Testing a nanobody against an Imm33-like domain protein, one trial at a time

The target is an Imm33-like domain-containing protein from Hymenobacter, and the binder is a nanobody of 120 residues. Every pose, contact and verdict on binding here comes from structure prediction; nothing has been measured in a laboratory. Residues are numbered sequentially along each chain as shown.

Target sequence: MAGFESFVEAQQQVCAAFDVEWKPFGFDAIVGVSRNLGQVPPTHGLRLVSEQDGVEWFLWSGEYTDADDFFEPVHASHLIERAPKVIRYLALSSGFRFLIDDAGYEDVWFDEALLLP
Starting binder sequence: QVQLVESGGGLVQAGGSLRLSCAASGSTFYFFEMGWYRQAPGKQREVVATSILLEPQFYADSVKGRFTISRDNDKNTVDLQMNNLKPEDTADYYCRAQPVGLNRIRDSYWGQGTQVTVSS

This is the structural model for those sequences.
């Protein structure tokens, strides 16, 4: 059963599965995305701690590079079209990572290293 | 690569206003988090305000309600409007451009700084 309330419900279900208190991740929030996000498998995401209310979620598809322009800042509402399958993970707290593909593979885990400054 | 040049600093009496401007040149400006930082004599550099896209992301508690960061992607500038200035705002003010990215020690580009002195 899918409806447009389903993004919030999906976030709540993912948070419940990992014992994370659900807090809304609003579509006005800024996330970092690779230009090719959603165009090639697999899709990766991770949430860092922001020191000054900066970008916390970083999302990319395929190979990561460390170029200055690898991550484009966008509002999370852009994900509705570009990569809707990632939205369910965005309410997870800092330290969470995920890896998904087009064939239903899903791996979600906590990485304490992401909490270090 | 980006180069940053600040302007607009000077001497102002307490309660006054100044507008700082940072002109950026080089790479794609909108990919960067832009910020204003300051360093008072004998103190560590601290964040004042930051912006991503056209939106403020952060203000230090000491400046909230008095300072406004704004950004013009067409002119490649980021400004800091400073109102109701206080002597404790006296510092060198620096513009910073930082790529949005995973690097924990974030690569940054810094300007040369502009001095702000607030007299009582």
């Amino acid at each position: 059963m899918a409806g447009f309330e389903s993004f919030v419900e999906a976030q709540q279900q993912v948070c419940a599965a990992f014992d994370v208190e659900w807090k809304p991740f609003g579509f006005d929030a800024i996330v970092g995305v690779s230009r090719n996000l959603g165009q090639v498998p697999p899709t990766h995401g991770l949430r860092l701690v922001s020191e000054q209310d900066g970008v916390e979620w970083f999302l990319w598809s395929g190979e990561y590079t460390d170029a200055d322009d690898f991550f484009e800042p966008v509002h999370a509402s852009h994900l509705i079209e570009r990569a809707p399958k990632v939205i369910r993970y965005l309410a997870l707290s800092s330290g969470f990572r995920f890896l998904i593909d087009d064939a239903g593979y899903e791996d979600v885990w906590f990485d304490e290293a992401l909490l270090l400054p | 690569q980006v180069q940053l040049v600040e302007s607009g600093g000077g001497l102002v009496q307490a309660g006054g206003s100044l507008r700082l401007s940072c002109a950026a040149s080089g790479s794609t400006f909108y990919f960067f988090e832009m910020g204003w930082y300051r360093q008072a004599p004998g103190k560590q550099r601290e964040v004042v305000a930051t912006s991503i896209l056209l939106e403020p992301q952060f203000y230090a508690d000491s400046v909230k309600g008095r300072f406004t960061i704004s950004r013009d992607n067409d002119k490649n500038t980021v400004d800091l409007q400073m109102n109701n200035l206080k002597p404790e705002d006296t510092a060198d003010y620096y513009c910073r451009a930082q790529p949005v990215g995973l690097n924990r020690i974030r690569d940054s580009y810094w300007g040369q700084g502009t001095q702000v002195t607030v007299s009582s």

How does the starting design sit? In the model, the third loop of the binder, CDR3, does much of the work. Its L102 lies among the target's L46, F58, W60, Y64 and F71, a greasy and largely aromatic patch. Nearby, the binder's V100 touches the target's V55, F58 and P73, P99 rests against D68, and Y109 hydrogen-bonds to D68. The side chain of the binder's R104 reaches the target's C-terminal end, with hydrogen bonds to the backbone of L114 and L116. CDR2 covers another edge: I52 and L53 meet the target's I30 and P73, while E55 hydrogen-bonds to H75. Binder residues V47, in the framework, and F58, in CDR2, both lie against Q52. In CDR1, the binder's F31 sits beside the target's D69, F71 and E72. This design is the first incumbent, the one each new version must beat.

Begin in CDR2. What happens if the acidic residue at binder position 55 becomes a large aromatic one, E55W?

Prediction: computed binding goes down by a wide margin, and the starting design stays the incumbent. E55 had hydrogen-bonded to the target's H75 and rested against it. With W55 the model settles on no pose it trusts, so there are no new contacts to read. A likely reason is that tryptophan brings bulk but no negative charge to offer the histidine.

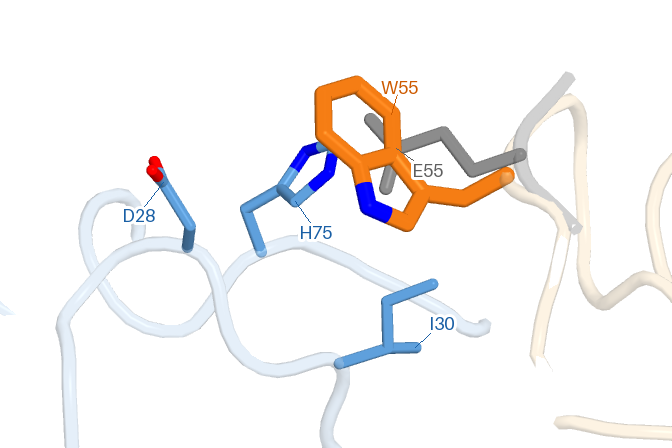
Binder mutation E55W, with the old side chain gray, the new one orange and the target's D28, I30 and H75 blue; the variant is laid onto the incumbent's pose. Here and below, any dashes link polar atoms that lie close in one sampled model; a bond that most other predictions lack is treated as absent in the text.

Now take two mutations together: F31L in CDR1, which swaps an aromatic ring for a smaller aliphatic chain, and F58Y in CDR2, which adds a hydroxyl to a ring. Does the pair help, hurt or do neither?

Prediction: the pair is about as likely to bind as the incumbent, by the model, so neither mutation is carried forward. F31 had touched the target's D69, F71 and E72; L31 keeps D69 and E72 but gives up F71. At position 58, phenylalanine and tyrosine alike lie against Q52. The contacts are largely preserved, which fits an even result, though small opposing effects could be hidden inside the pair.

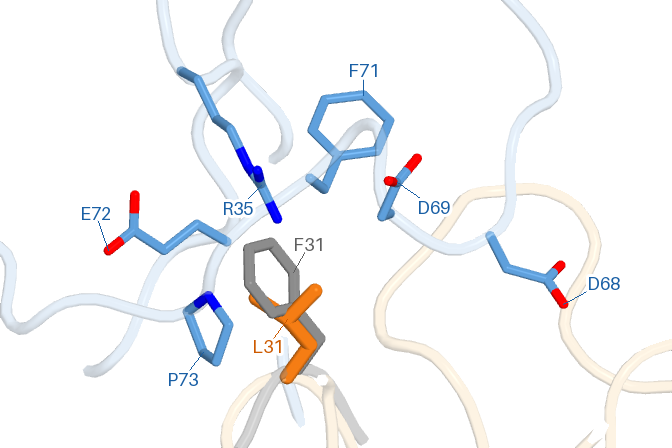
Binder mutation F31L beside the target's R35, D68, D69, F71, E72 and P73.

Next door in CDR1 is Y30. What does a still larger aromatic side chain do there, in Y30W?

Prediction: no real change in computed binding, and the incumbent keeps Y30. Before and after, the residue only grazes the target's E72 and P73. The extra size of tryptophan finds no new partner, which probably explains why the mutation matters so little.

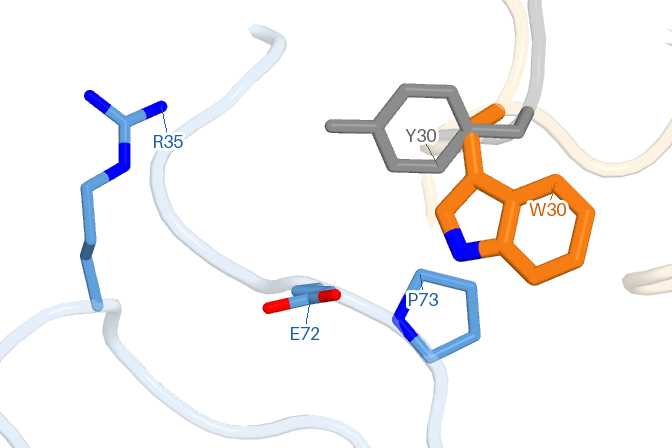
Binder mutation Y30W near the target's R35, E72 and P73.

Return to position 55. Suppose the glutamate becomes a branched, greasy residue of moderate size, E55I. Is that easier to accommodate than tryptophan?

Prediction: E55I is far less likely to bind, by the model, and E55 stays. The hydrogen bond to the target's H75 is again the contact at stake, and again no trustworthy pose comes back. Two quite different hydrophobic residues have now failed here, so size alone is a poor explanation. The shared loss of a polar, charged group is a better one.

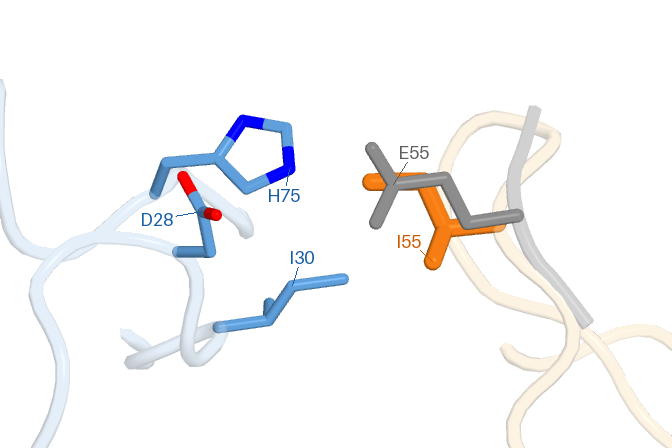
Binder mutation E55I near the target's D28, I30 and H75, with the variant laid onto the incumbent's pose.

Consider another pair: F31I in CDR1 and G101T in CDR3. The first puts a branched aliphatic residue at position 31; the second gives a bare glycine a small polar side chain. How does the combination fare?

Prediction: the two together are expected to diminish binding severely, and the incumbent is unchanged. F31 had touched D69, F71 and E72 on the target, and G101 had only brushed F58 and F71. The model offers no reliable pose for the pair, so the contacts cannot say which mutation did the damage.

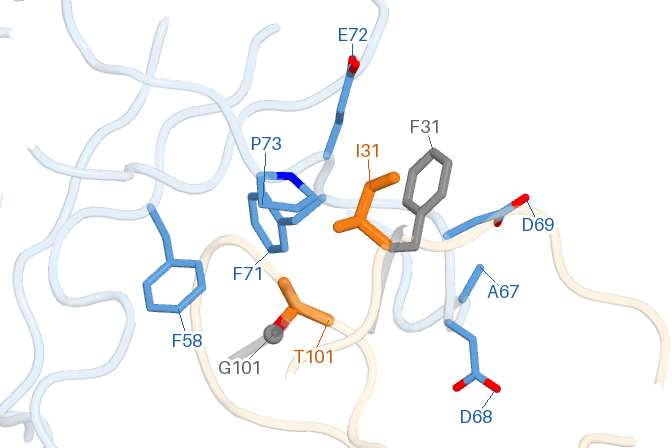
Binder mutations F31I and G101T near the target's F58, A67, D68, D69, F71, E72 and P73, with the variant laid onto the incumbent's pose.

What if a hydrophobic side chain grows in one loop while another vanishes in the next? The trial combines L53F in CDR2 with V100G in CDR3.

Prediction: computed binding drops sharply, and both original residues stay. L53 had met the target's I30 and P73, and V100 had met V55, F58 and P73. Neither new residue appears in a pose the model trusts. Glycine has no side chain with which to replace valine's greasy contacts, a plausible part of the trouble, but the trial cannot separate that from the effect of L53F.

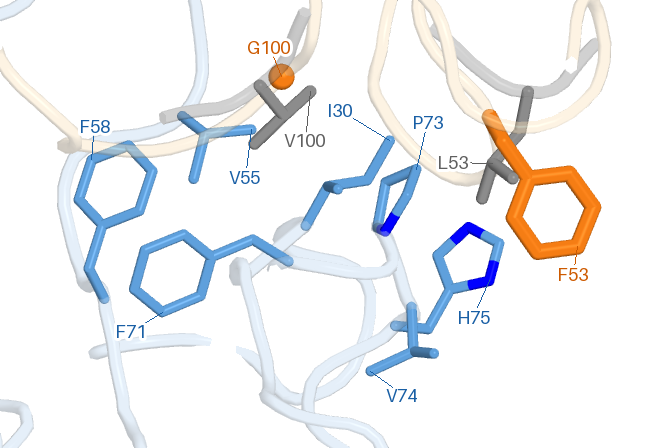
Binder mutations L53F and V100G near the target's I30, V55, F58, F71, P73, V74 and H75, with the variant laid onto the incumbent's pose.

Now the centre of CDR3. The target's patch there is rich in aromatic rings, so would another ring suit it? The mutation is L102Y.

Prediction: L102Y is much less likely to bind, by the model, so leucine remains. L102 had nestled among the target's L46, F58, W60, Y64 and F71, while Y102 yields no dependable pose. Tyrosine is bulkier and carries a polar hydroxyl, and either feature may sit badly in a greasy site already filled by leucine.

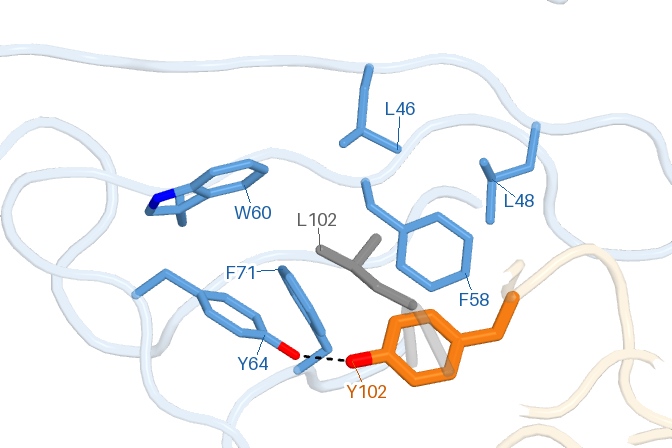
Binder mutation L102Y among the target's L46, L48, F58, W60, Y64 and F71.

Bring back G101T, this time with leucine at position 31: F31L plus G101T. Leucine and isoleucine have the same atoms, arranged differently. Does that matter?

Prediction: this pair is predicted to boost binding, and it becomes the new incumbent. L31 keeps the target's D69 and E72 while losing F71. T101 makes light contact with F58, Y64, D66 and F71, a wider set than G101 had, and the neighbouring N103 gains a hydrogen bond to D66. The gain belongs to the pair, since neither mutation was tried alone. The comparison with F31I plus G101T is cleaner: only residue 31 differs, so the shape of that side chain appears to decide between failure and success.

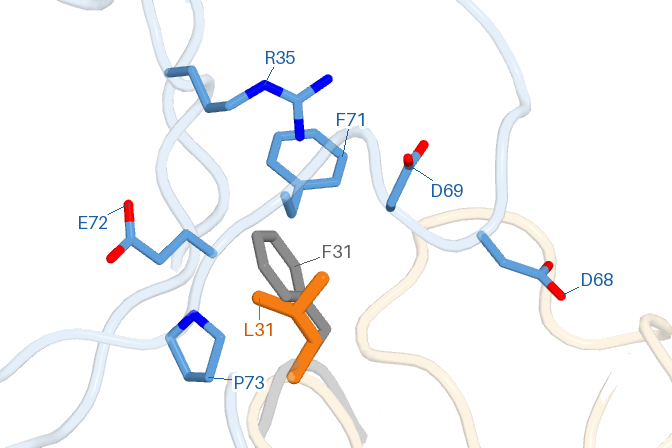
Binder mutation F31L, one of this trial's two, beside the target's R35, D68, D69, F71, E72 and P73.

The incumbent now carries L31 and T101. Would a longer, more flexible and greasier side chain do more at position 101? Try T101M.

Prediction: computed binding goes down, though not as drastically as in the collapses above, and T101 stays. M101 lies against the target's D68 instead of brushing F58, Y64, D66 and F71. Elsewhere there is a trade: Y30 gains a hydrogen bond to R35, R96 a salt bridge with E51, and I105 a contact with F58, but L53 loses I30, P99 loses D68, and N103 loses its hydrogen bond to D66. The new contacts evidently do not make up for the old ones. A greasy side chain against an acidic residue is a poor chemical match, which may contribute.

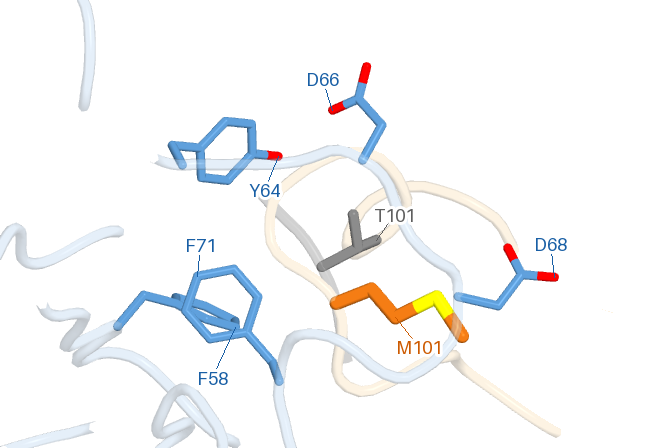
Binder mutation T101M near the target's F58, Y64, D66, D68 and F71.

Further along CDR3 sits an arginine. Can an aromatic residue take its place, in R106Y?

Prediction: the mutation is expected to diminish binding greatly, and R106 is kept. R106 forms salt bridges with the target's D66 and D68, and its side chain also hydrogen-bonds to the backbone of D66. With tyrosine the model finds no pose worth trusting. Tyrosine is uncharged, so it cannot replace those salt bridges, and that is the most likely reason for the fall.

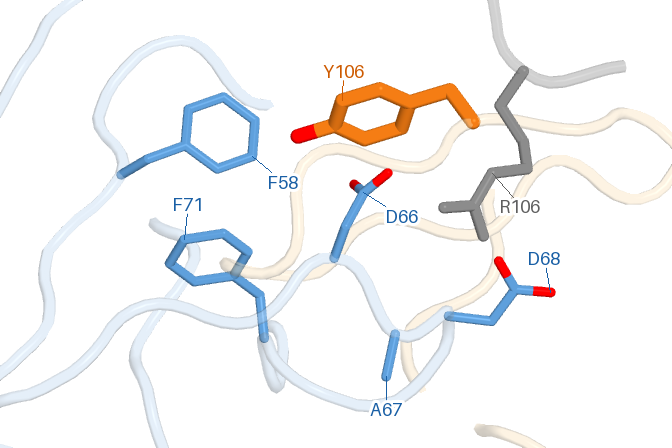
Binder mutation R106Y near the target's F58, D66, A67, D68 and F71, with the variant laid onto the incumbent's pose.

Position 102 has been tried with a ring. What about a subtler mutation, L102I, which keeps the size and greasiness of leucine but moves the branch?

Prediction: L102I is more likely to bind, by the model, and the incumbent now holds L31, T101 and I102. I102 keeps the target's L46, F58, Y64 and F71, gives up W60 and picks up L48. The side chain remains fully hydrophobic among hydrophobic neighbours, so its different shape probably accounts for the exchange and perhaps for the improvement.

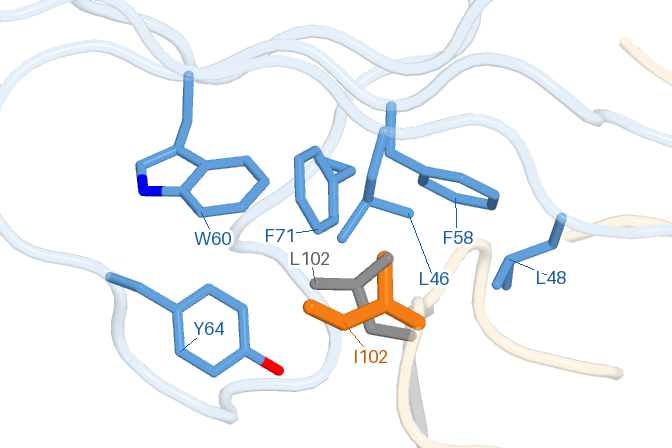
Binder mutation L102I among the target's L46, L48, F58, W60, Y64 and F71.

Two residues near the target's acidic stretch change next: P99N, which introduces a polar amide, and R106I, which replaces a charged side chain with a greasy one. What follows?

Prediction: computed binding falls steeply, and neither mutation is kept. P99 had rested against D68, and R106 had held D66 and D68 through salt bridges. No reliable pose emerges. Losing the positive charge at 106 is a reasonable suspect, since R106Y failed by itself, but the share owed to P99N stays unknown.

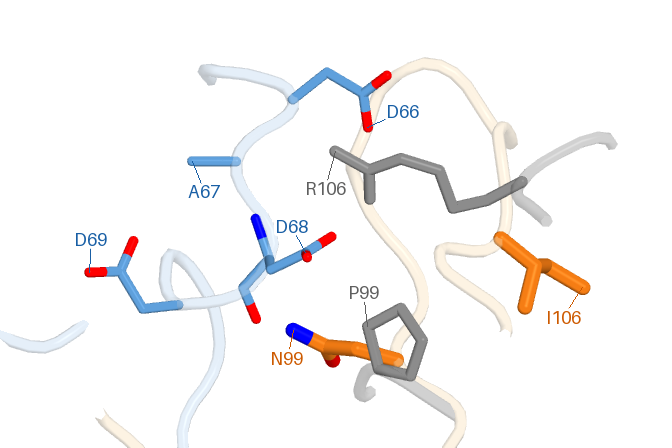
Binder mutations P99N and R106I near the target's D66, A67, D68 and D69, with the variant laid onto the incumbent's pose.

How finely is position 102 tuned? I102V removes a single carbon and keeps the branched, greasy character.

Prediction: I102V is far less likely to bind, by the model, and isoleucine stays. V102 still meets the target's F58, Y64 and F71 but no longer reaches L46 or L48. Other contacts go too: L53 with I30, the hydrogen bond from E55 to H75, and N103 against D66. The shorter side chain probably fills the greasy site less completely.

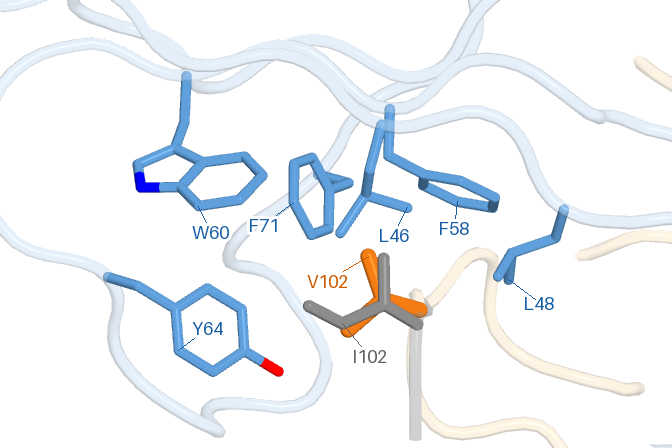
Binder mutation I102V among the target's L46, L48, F58, W60, Y64 and F71.

If one carbon fewer matters at 102, what does one carbon more do at position 100? The mutation is V100I.

Prediction: binding is predicted to diminish strongly, and V100 remains. In the incumbent, V100 touches the target's V55, F58, F71 and P73; I100 keeps only F58. The whole pose shifts, and V47 loses Q52, L53 loses I30, and E55 loses its hydrogen bond to H75. Isoleucine is just as greasy as valine, so its added bulk is the likelier problem.

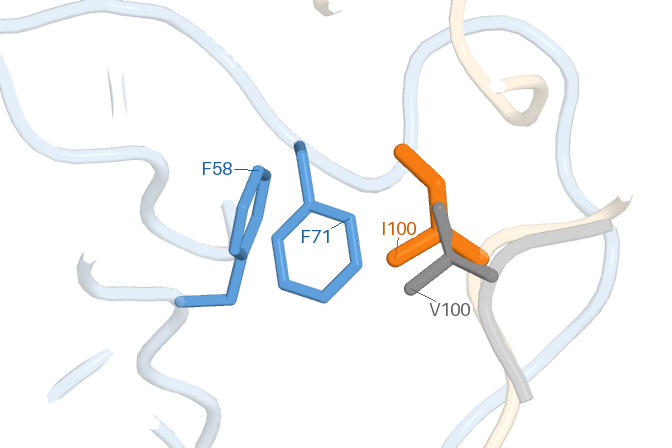
Binder mutation V100I near the target's F58 and F71, with the old binder laid onto the new pose.

Two CDR3 contacts are altered at once in the next trial: I102T makes the central residue smaller and more polar, and R104G removes a long, charged side chain. Can the interface absorb both?

Prediction: computed binding goes down heavily, and the incumbent stands. I102 had occupied the patch formed by L46, L48, F58, Y64 and F71, while the side chain of R104 had hydrogen-bonded to the backbone of L114 and L116. No trusted pose replaces them. Glycine cannot make side-chain hydrogen bonds and threonine is less greasy than isoleucine, so either change could be at fault.

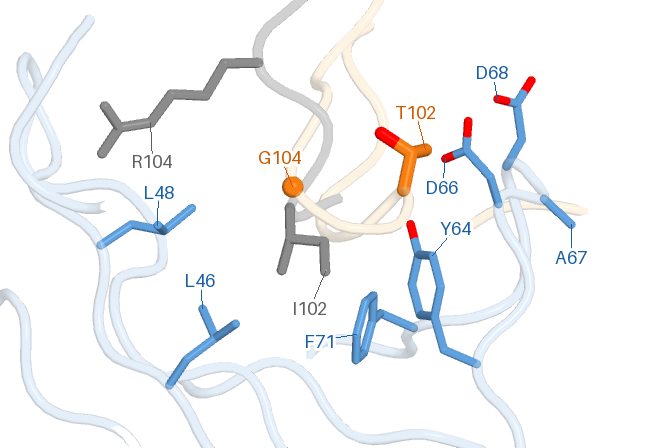
Binder mutations I102T and R104G near the target's L46, L48, Y64, D66, A67, D68 and F71, with the variant laid onto the incumbent's pose.

Valine at 102 returns, now alongside a change in CDR2: F58N with I102V. Does a polar residue facing the target's Q52 alter the picture?

Prediction: the pair is much less likely to bind, by the model, and both incumbent residues stay. F58 had lain against Q52, and I102 had filled the greasy patch; now no dependable pose appears. I102V was harmful by itself, so this trial says little about F58N, except that it does not rescue valine.

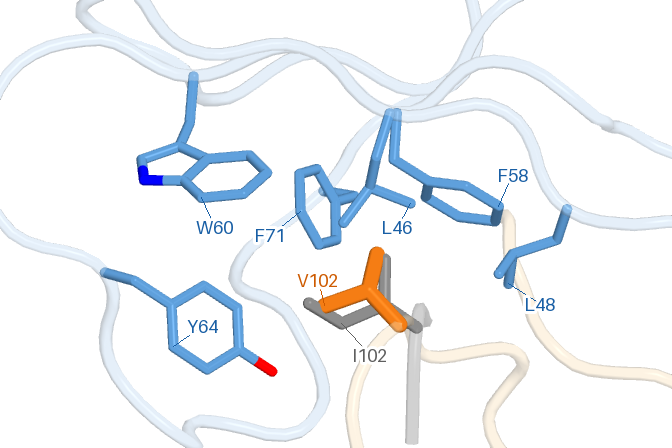
Binder mutation I102V, one of this trial's two, among the target's L46, L48, F58, W60, Y64 and F71.

One more partner for valine: I102V with Y109F, which strips a hydroxyl from a tyrosine near the end of CDR3. What does the model make of it?

Prediction: the two together are expected to diminish binding by a large amount, and the incumbent is unchanged. Neither V102 nor F109 keeps a steady contact with the target. The hydrogen bond between Y109 and D68 is gone, as phenylalanine has no hydroxyl with which to form it. L53 also loses I30, and P99 loses D68. I102V alone could account for the fall, so the cost of Y109F remains open.

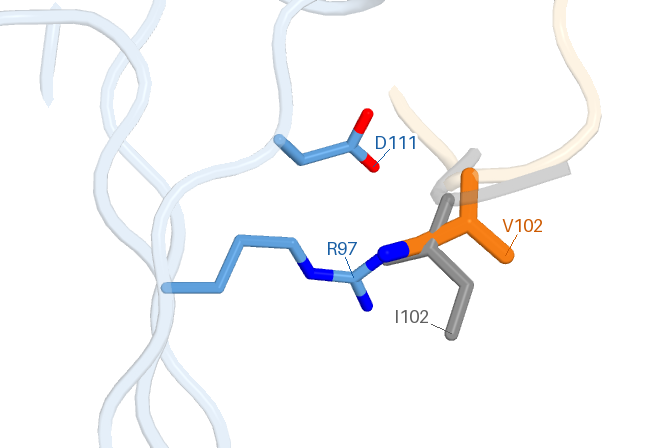
Binder mutations I102V and Y109F, with the old binder laid onto the new pose and the target's R97 and D111 drawn.

Finally, both of these CDR3 arginines change: R104M and R106Y. Can a flexible greasy chain and an aromatic ring stand in for two positive charges?

Prediction: computed binding falls far below the incumbent's, and both arginines stay. M104 only skims L48, L114, L116 and P117, without the hydrogen bonds R104 had made to the backbone of L114 and L116. Y106 holds no steady contact, so the salt bridges to D66 and D68 disappear. The pose shifts, and L53, P99 and N103 lose their contacts with I30, D68 and D66. R106Y was damaging on its own, so the separate cost of R104M cannot be read here.

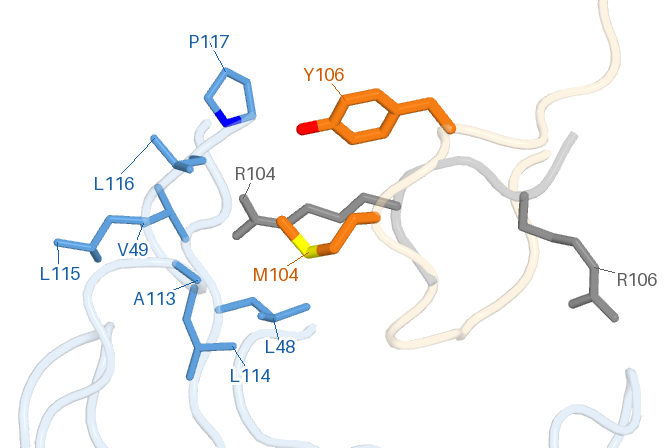
Binder mutations R104M and R106Y near the target's L48, V49, A113, L114, L115, L116 and P117.

The best design overall is therefore the incumbent that carries F31L, G101T and L102I. By the model it is far more likely to bind than the starting design, although confidence in its predicted interface is only moderate.

Final binder sequence: QVQLVESGGGLVQAGGSLRLSCAASGSTFYLFEMGWYRQAPGKQREVVATSILLEPQFYADSVKGRFTISRDNDKNTVDLQMNNLKPEDTADYYCRAQPVTINRIRDSYWGQGTQVTVSS

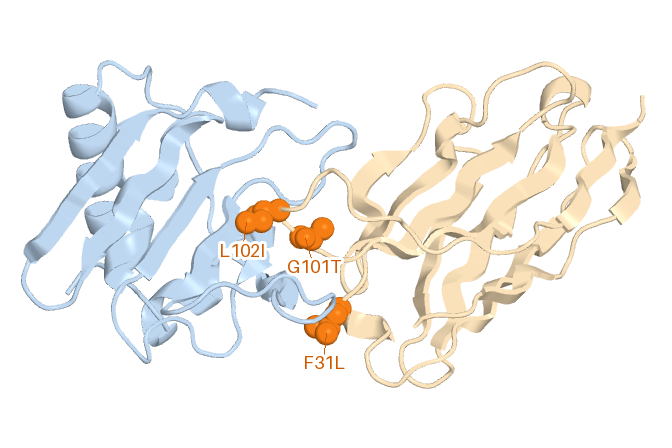
The whole final complex, with the target pale blue, the binder pale orange and the side chains that differ from the start shown as orange spheres.

What, then, does this target want from a binder? The predictions favor a greasy, closely fitted residue at binder position 102, facing the target's L46, L48, F58, Y64 and F71. Isoleucine does best, leucine is workable, and valine and tyrosine each fail alone. Position 100 favors valine; isoleucine is too much, and glycine failed in a pair. Position 106 calls for arginine opposite D66 and D68, since tyrosine fails alone and no uncharged replacement succeeded in company. Position 55 favors glutamate facing H75, and the hydrophobic replacements tried there are best avoided.

Other lessons carry more doubt. Arginine at 104 looks valuable for reaching the backbone of L114 and L116, but it was never changed alone. At position 31, leucine is clearly preferred to isoleucine when threonine is at 101, and threonine there is preferred to methionine, yet the benefit of L31 and T101 was seen only as a pair. Position 30 seems tolerant of a larger ring, and position 58 accepted tyrosine alongside F31L. The predictions give no clear verdict on P99N, F58N or Y109F, each of which was tried only beside another change. The broad pattern is a snug greasy centre, positive charge toward the target's aspartates, and a glutamate for its histidine.